# Fitting an antibody Fv to Chlamydia UPF0235 protein CPn_0497

The binder covered a largely hydrophobic surface of the Chlamydia UPF0235 protein CPn_0497, where a strand and two helices lay beside the C-terminal tail.

Target sequence: MDDSWILEVKVTPKAKENKIVGFDGQALKVRVTEPPEKGKANDAVISLLAKALSLPKRDVTLIAGETSRKKKFLLPNRVQDIIFSLHIDV

Starting Fv: VH: EVQLVQSGAEVKKPGSSVKVSCKASGGIFHLSIISWVRQAPGQGLEWMGGIIVLIDRANYAQKFQGRVTITADESTSTAYMELSSLRSEDTAVYYCARRLLGPGPRNVPSWGQGTLVTVSS VL: NFMLTQPHSVSESPGKTVTISCTRSSGSIRRKYLYWYQQRPGSAPTTVIYRGSKRPSGVPDRFSGSIDSSSNSASLTISGLKTEDEADYYCQSGGRGGTAMVFGGGTKLTVL

A model of the two together, with the target as the first chain:
Amino acid sequence: MDDSWILEVKVTPKAKENKIVGFDGQALKVRVTEPPEKGKANDAVISLLAKALSLPKRDVTLIAGETSRKKKFLLPNRVQDIIFSLHIDV
Amino acid sequence: EVQLVQSGAEVKKPGSSVKVSCKASGGIFHLSIISWVRQAPGQGLEWMGGIIVLIDRANYAQKFQGRVTITADESTSTAYMELSSLRSEDTAVYYCARRLLGPGPRNVPSWGQGTLVTVSS
Amino acid sequence: NFMLTQPHSVSESPGKTVTISCTRSSGSIRRKYLYWYQQRPGSAPTTVIYRGSKRPSGVPDRFSGSIDSSSNSASLTISGLKTEDEADYYCQSGGRGGTAMVFGGGTKLTVL
Repeated sequence: MDDSWILEVKVTPKAKENKIVGFDGQALKVRVTEPPEKGKANDAVISLLAKALSLPKRDVTLIAGETSRKKKFLLPNRVQDIIFSLHIDV
Repeated sequence: EVQLVQSGAEVKKPGSSVKVSCKASGGIFHLSIISWVRQAPGQGLEWMGGIIVLIDRANYAQKFQGRVTITADESTSTAYMELSSLRSEDTAVYYCARRLLGPGPRNVPSWGQGTLVTVSS
Repeated sequence: NFMLTQPHSVSESPGKTVTISCTRSSGSIRRKYLYWYQQRPGSAPTTVIYRGSKRPSGVPDRFSGSIDSSSNSASLTISGLKTEDEADYYCQSGGRGGTAMVFGGGTKLTVL
């Protein structure tokens, strides 16, 4: 089953560490050490999400926002509940 | 099956600190939500705080804010709870409990065996 | 903030049915974040109900959980009561994806 869903991500490049920060509204905030140039930050975000969700990198697809801090990624449905579990009452 | 193994019993003097470890075997540690719960003799269960390992976010009960620090070390699959400025009323069994981010069966908490901390003058 | 209120103790004979209540003081009780734990003397708690009504693997089907929205309460029901069921029982609620756990005061179940 190739069911997928779309995750909105807000990226902070050139940070001190690669880290999933948590949700800010509907967007998952992430930090990566790589600069934004030449797709380096995008590759770092793909690697970070793949590692955290135990996915192969090919299953993390950037579908929008290649040059924007606000990006959309296509992810398999099997990890949706992991990500949604990060919505913490504040 | 996930197993949580806690560090051994400790006897402490008032004013000192204690750091209890909780080593998780099995499962994917970075997806863990680890809570710390204590139980004074003859009393009920009391939540102290917990950590969402994936995002490195710790939260604390108001009662313990400022005295408790909860951390996680992914390289050793171990969570820690440190309680400072100990008082005799801190004498209790300290438990870690772990559940995983994800679908329903992963939300079933597993409990460590408990660590007795005795604070006596 | 809210409290979960449980009776201090309940007792019943082997083979009978007992129900332990857990009432939330403010805000709506939520099935998805509602748990029941069994704790025998000298032992760590074990989970007998998660998500209000589901049993973990290995928990007998004579343990059941329910939610009553109108009374803002949860119930743990143990049928076919056995002497081994003698323990303390705690309900617990938390929030979505959070670390917080709000425990009821606990109920001592005696099997006579």

Numbering runs sequentially along each chain, without an antibody scheme. At the start, heavy Leu31, Leu54, Ile55 and Leu101 covered a patch including target Ile20, Val21, Ile82 and Leu86. All structures and binding outcomes here came from computational prediction, and none was measured. Each step was compared with the baseline, the best design up to that point.

## Step 1: heavy R99K and P103K

In this binder, heavy R99K with P103K greatly boosted predicted binding, and both entered the baseline. In CDR-H3, Lys103 lay against target Asp81, which proline had only grazed, and heavy Arg106 reached target Ile82. Position 99 had no lasting contact either way. Charge complementarity with Asp81 may have helped, though neither mutation was tested alone.

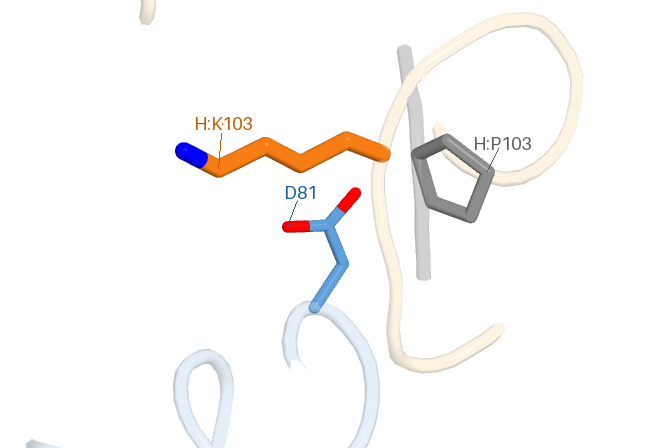
Heavy P103K beside target Asp81, with the old side chain gray, the new one orange and the target blue. Dashes in these pictures mark polar contacts in a single prediction; only those that persist from model to model count as bonds in the text.

## Step 2: heavy D56E and L101Y

With heavy D56E and L101Y, the binder was predicted to bind far more weakly than the baseline, which was kept. Heavy Leu101 had nestled among target Ile82, Ser85 and Leu86, while heavy Asp56 skimmed target Lys19. The variant could not be placed reliably, so crowding by tyrosine was only a possibility.

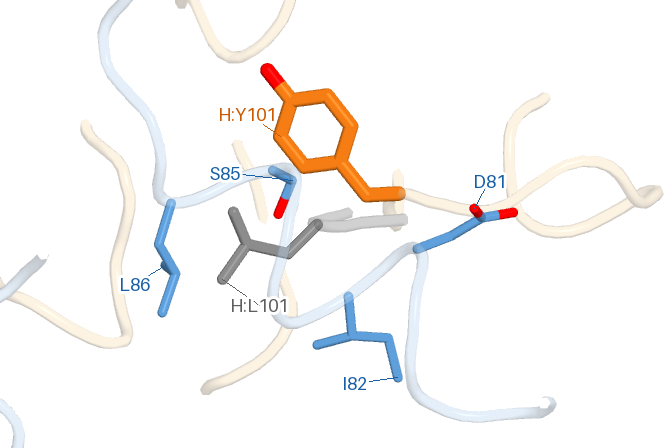
Heavy L101Y with target Asp81, Ile82, Ser85 and Leu86.

## Step 3: light T99V and A100L

Where light T99V and A100L were made, predicted affinity climbed, and both were carried forward. Neither CDR-L3 position had engaged the target steadily. Now Val99 met target Ile88, and Leu100 brushed target Asp89 and Val90. Light Arg96 also gained contact with target His87 and hydrogen bonds from its backbone to Asp89. The more hydrophobic loop apparently settled against the tail.

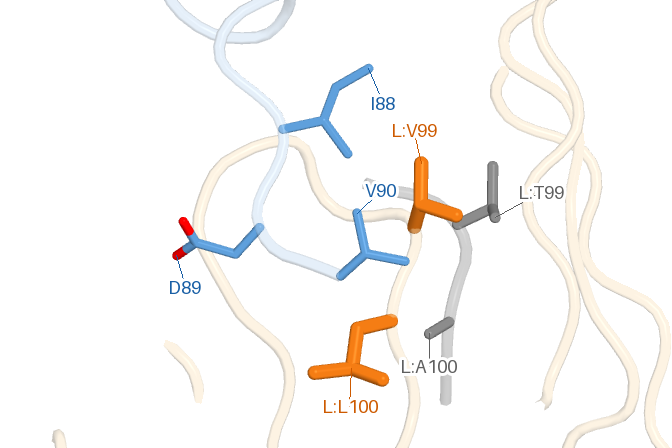
Light T99V and A100L with target Ile88, Asp89 and Val90.

## Step 4: heavy I55V

Heavy I55V sharply reduced predicted binding and was discarded. Like isoleucine, valine at this CDR-H2 position touched target Ile20, Val21 and Leu86, although heavy Arg57 lost target Ile88. Removing one carbon may have loosened the packing, but the contacts did not explain so large a loss.

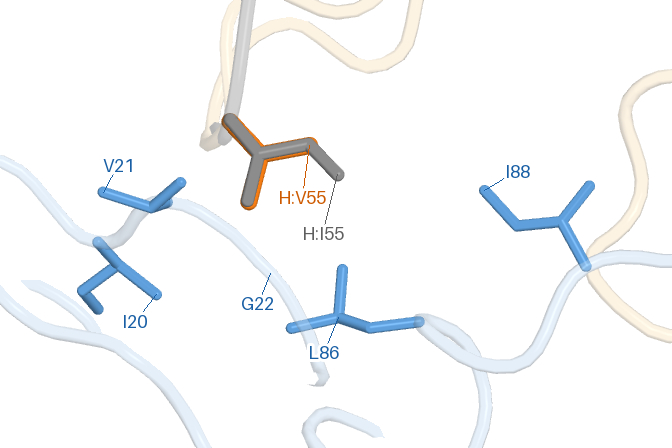
Heavy I55V with target Ile20, Val21, Leu86 and Ile88.

## Step 5: heavy I55M and K103N

Carrying heavy I55M and K103N, the binder was expected to bind more weakly, so the baseline stood. Methionine kept isoleucine's partners and added target Ile88. Heavy Asn103 made a backbone hydrogen bond to target Asp81 in place of lysine's packing and salt bridge. Either the lost charge or methionine's flexibility could have been responsible.

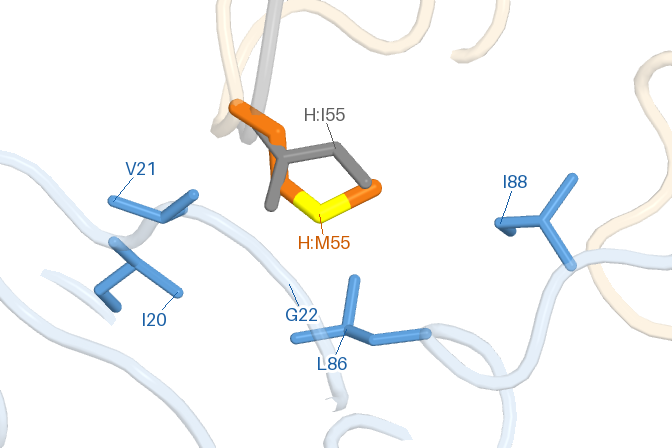
Heavy I55M with target Ile20, Val21, Leu86 and Ile88.

## Step 6: heavy N59Y and V108I

With heavy N59Y and V108I, computed affinity rose, and the pair joined the baseline. In CDR-H2, Asn59 had touched only target Val90, whereas tyrosine also covered Ile88, which heavy Arg57 released. Heavy position 108 stayed out of steady contact. An aromatic ring plausibly suited these two nonpolar tail residues, though V108I might have contributed indirectly.

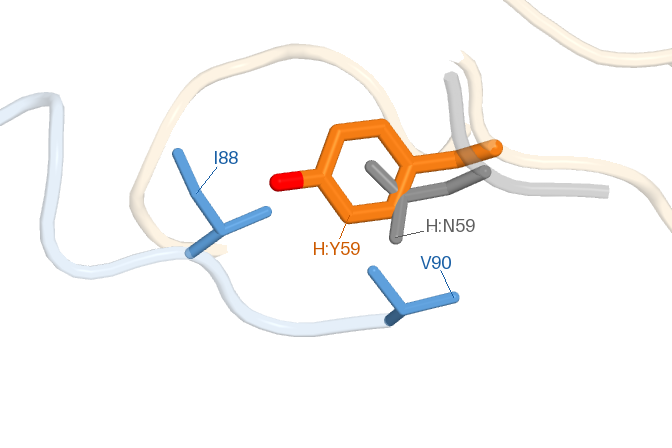
Heavy N59Y with target Ile88 and Val90.

## Step 7: heavy L54W and light R96T

Heavy L54W with light R96T severely reduced modelled binding, and neither was retained. Heavy Leu54 had rested on target Ile20 and Leu86, while light Arg96 engaged target His87 and formed a salt bridge with Asp89. No dependable bound arrangement emerged. Tryptophan may have been too bulky, or threonine a poor substitute for a long, charged side chain.

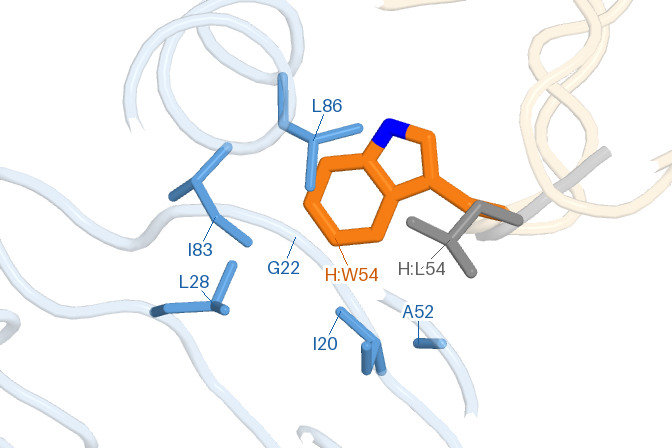
Heavy L54W, laid onto the earlier design's pose, with target Ile20, Leu28, Ala52, Ile83 and Leu86.

## Step 8: heavy I33V

The heavy I33V variant was predicted to bind more strongly than the baseline and replaced it. Neither residue at this CDR-H1 position held a target contact. Packing was lost between heavy Leu101 and target Ile82, and between light Arg96 and target Asp89, so the contacts left the gain unexplained.

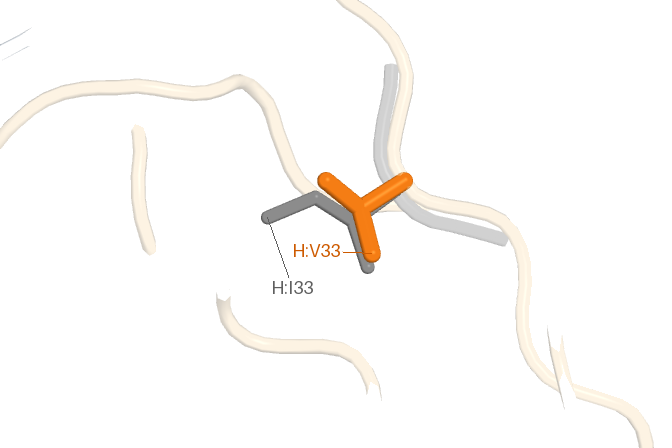
Heavy I33V, with no target residue near enough to draw.

## Step 9: heavy L54F

Where heavy L54F was made, predicted affinity fell, and leucine stayed. Phenylalanine kept target Ile20 and Leu86 and added Ala52 and Leu53. Meanwhile, target Ile82 lost heavy Arg106 and regained heavy Leu101. The larger ring reached more of the surface but perhaps fitted its shape less well.

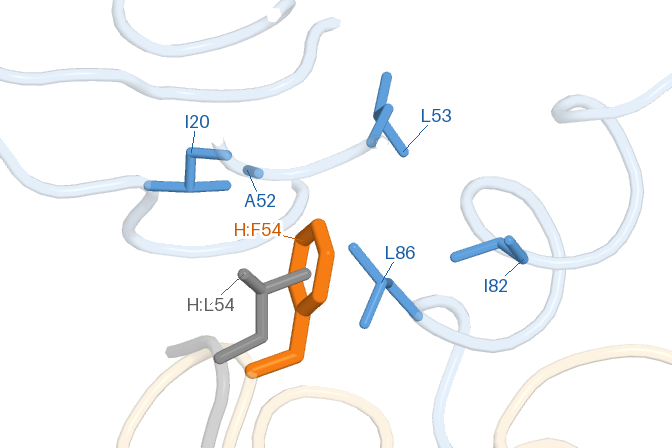
Heavy L54F with target Ile20, Ala52, Leu53, Ile82 and Leu86.

## Step 10: heavy Y59N and light R96Q

Heavy Y59N with light R96Q greatly reduced predicted binding and was set aside. Asparagine gave up tyrosine's hold on target Ile88 and Val90. Glutamine merely grazed target Ile88 and Asp89, without arginine's hydrogen bonds to His87 and Asp89. Both chains thus seemed to loosen their grip on the tail.

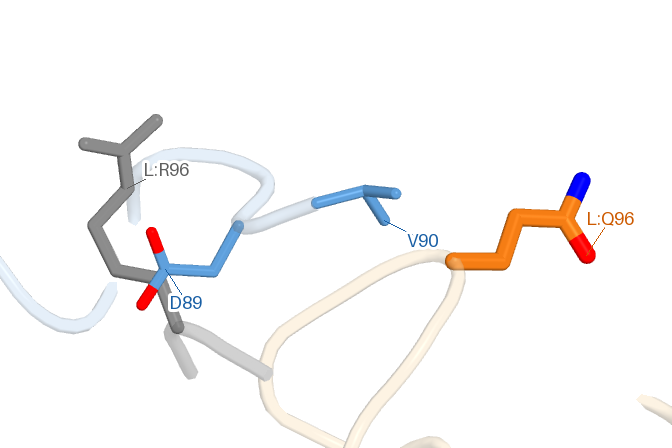
Light R96Q with target Asp89 and Val90, the old binder laid onto the new pose.

## Step 11: heavy Y59R and light R30K

With heavy Y59R and light R30K, computed binding was weaker, leaving the baseline unchanged. Heavy Arg59 retained target Val90 but not Ile88. In CDR-L1, Lys30 did not reproduce arginine's salt bridge to target Asp89, suggesting that this bridge needed reach or geometry as well as charge. Either loss could have mattered.

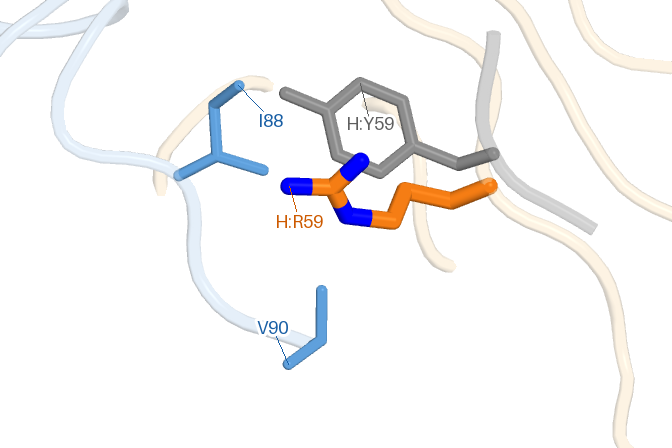
Heavy Y59R with target Ile88 and Val90.

## Step 12: light L100V

Under light L100V, predicted affinity was essentially preserved, and the baseline kept leucine. Valine sat against target Val90, whereas leucine had only brushed Asp89 and Val90. This peripheral position appeared to accept either aliphatic side chain.

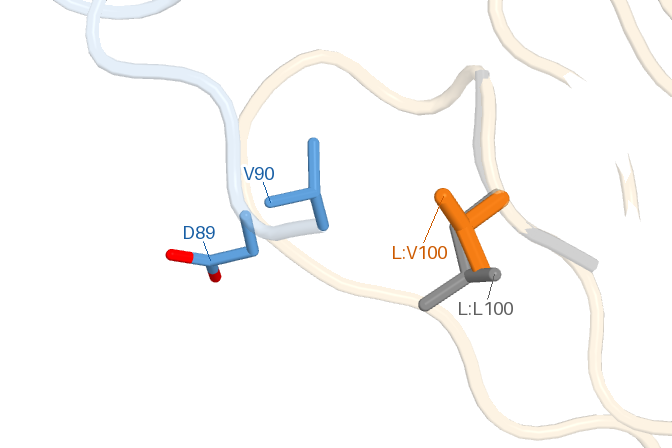
Light L100V with target Asp89 and Val90.

## Step 13: heavy I55Q and light G95S

Heavy I55Q with light G95S reduced modelled binding and was dropped. Glutamine kept target Leu86 and hydrogen-bonded to the Val21 backbone, but lost isoleucine's packing against Ile20 and Val21. Serine met target Ile88, where glycine had skimmed Asp89. Among other shifts, heavy Tyr59 lost target Val90. The new polar bonding may not have repaid the lost hydrophobic contact.

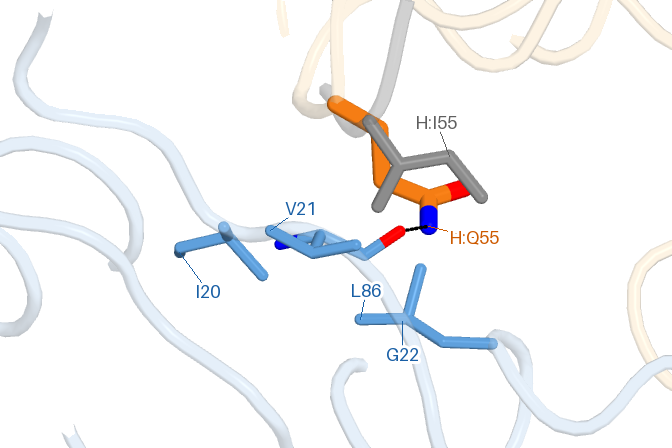
Heavy I55Q with target Ile20, Val21, Gly22 and Leu86.

## Step 14: heavy I55W and K103N

The binder with heavy I55W and K103N was predicted to bind far more weakly than the baseline and was not adopted. Isoleucine had fitted against target Ile20, Val21 and Leu86, and lysine against Asp81. The new placement was too uncertain to interpret. Since K103N had accompanied a smaller loss in step 5, tryptophan's bulk was a reasonable suspect, although the baselines differed.

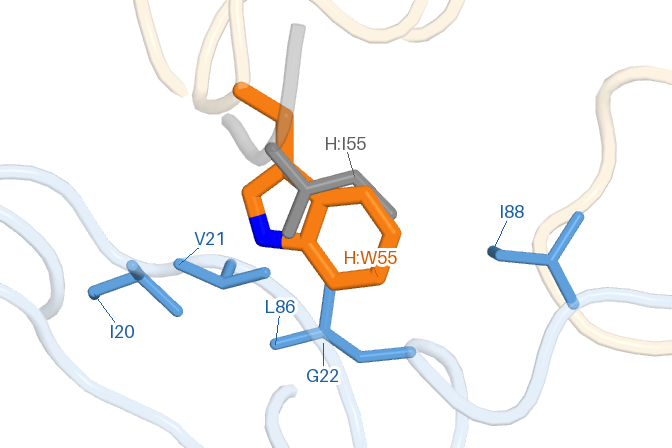
Heavy I55W with target Ile20, Val21, Leu86 and Ile88.

## Step 15: light R30H and R96L

Where light R30H and R96L were made, expected affinity dropped steeply, so both arginines remained. Histidine lost the salt bridge to target Asp89. Leucine made only glancing contact with target Ile88, and the hydrogen bonds to His87 and Asp89 disappeared. Removing two positive charges probably suited the acidic tail poorly.

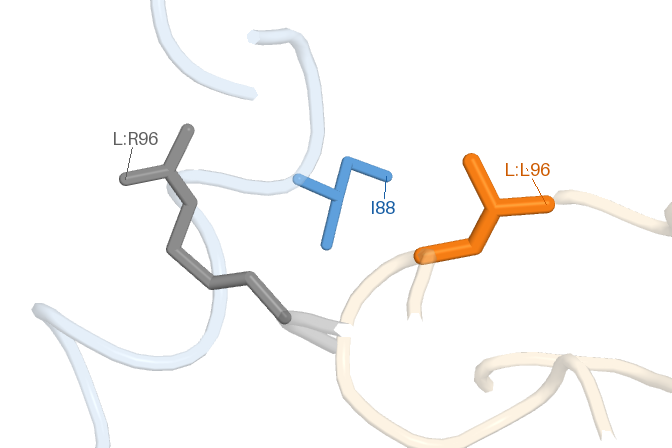
Light R96L with target Ile88, the old binder laid onto the new pose.

## Step 16: light G95I

Light G95I strongly reduced predicted binding and was rejected. Glycine had scarcely reached target Asp89, and isoleucine found no steady partner. Elsewhere, light Arg30 lost its salt bridge to target Asp89, heavy Tyr59 lost target Val90, and heavy Arg57 lost its hydrogen bond to target Val21. A branched side chain may have distorted CDR-L3 and shifted the wider interface.

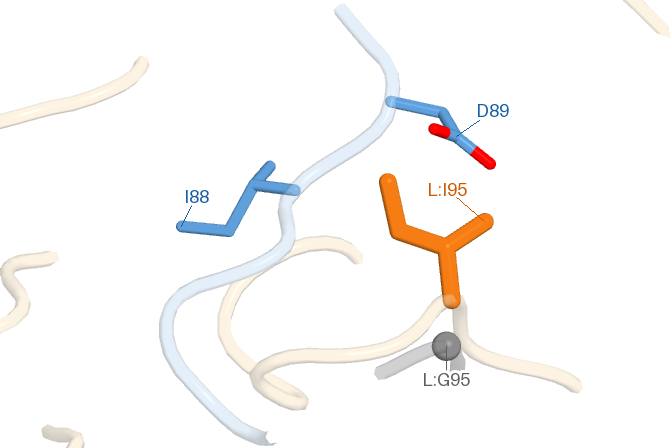
Light G95I with target Ile88 and Asp89.

## The resulting design

The best design came from step 8. It combined heavy I33V, N59Y, R99K, P103K and V108I with light T99V and A100L. Its interface was modelled with confidence, and its predicted binding was far better than at the start.

Final Fv: VH: EVQLVQSGAEVKKPGSSVKVSCKASGGIFHLSVISWVRQAPGQGLEWMGGIIVLIDRAYYAQKFQGRVTITADESTSTAYMELSSLRSEDTAVYYCARKLLGKGPRNIPSWGQGTLVTVSS VL: NFMLTQPHSVSESPGKTVTISCTRSSGSIRRKYLYWYQQRPGSAPTTVIYRGSKRPSGVPDRFSGSIDSSSNSASLTISGLKTEDEADYYCQSGGRGGVLMVFGGGTKLTVL

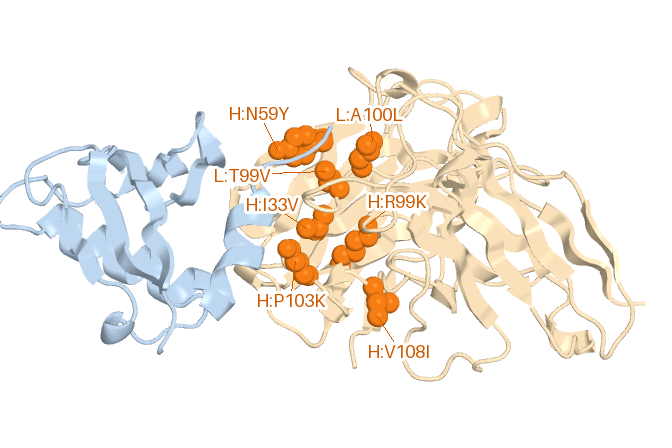
The whole final complex, with the target pale blue, the binder pale orange and side chains changed from the start as orange spheres.

## What this target wants from a binder

On the hydrophobic patch around target Ile20, Val21 and Leu86, the predictions favored medium-sized aliphatic side chains: heavy Leu54, Ile55 and, less directly tested, Leu101. At its edge, they favored designs with heavy Lys103 beside target Asp81.

Along the tail, the favored designs placed aromatic heavy Tyr59 over target Ile88 and Val90, and light Arg30 and Arg96 near target Asp89. They also had glycine at light 95 and aliphatic residues at light 99 and 100. Much of this evidence came from paired mutations, so individual contributions remained uncertain.

The predictions argued against aromatic bulk on the central patch, shortening heavy Ile55 or making it polar, replacing the two light-chain arginines, and putting a large side chain at light 95.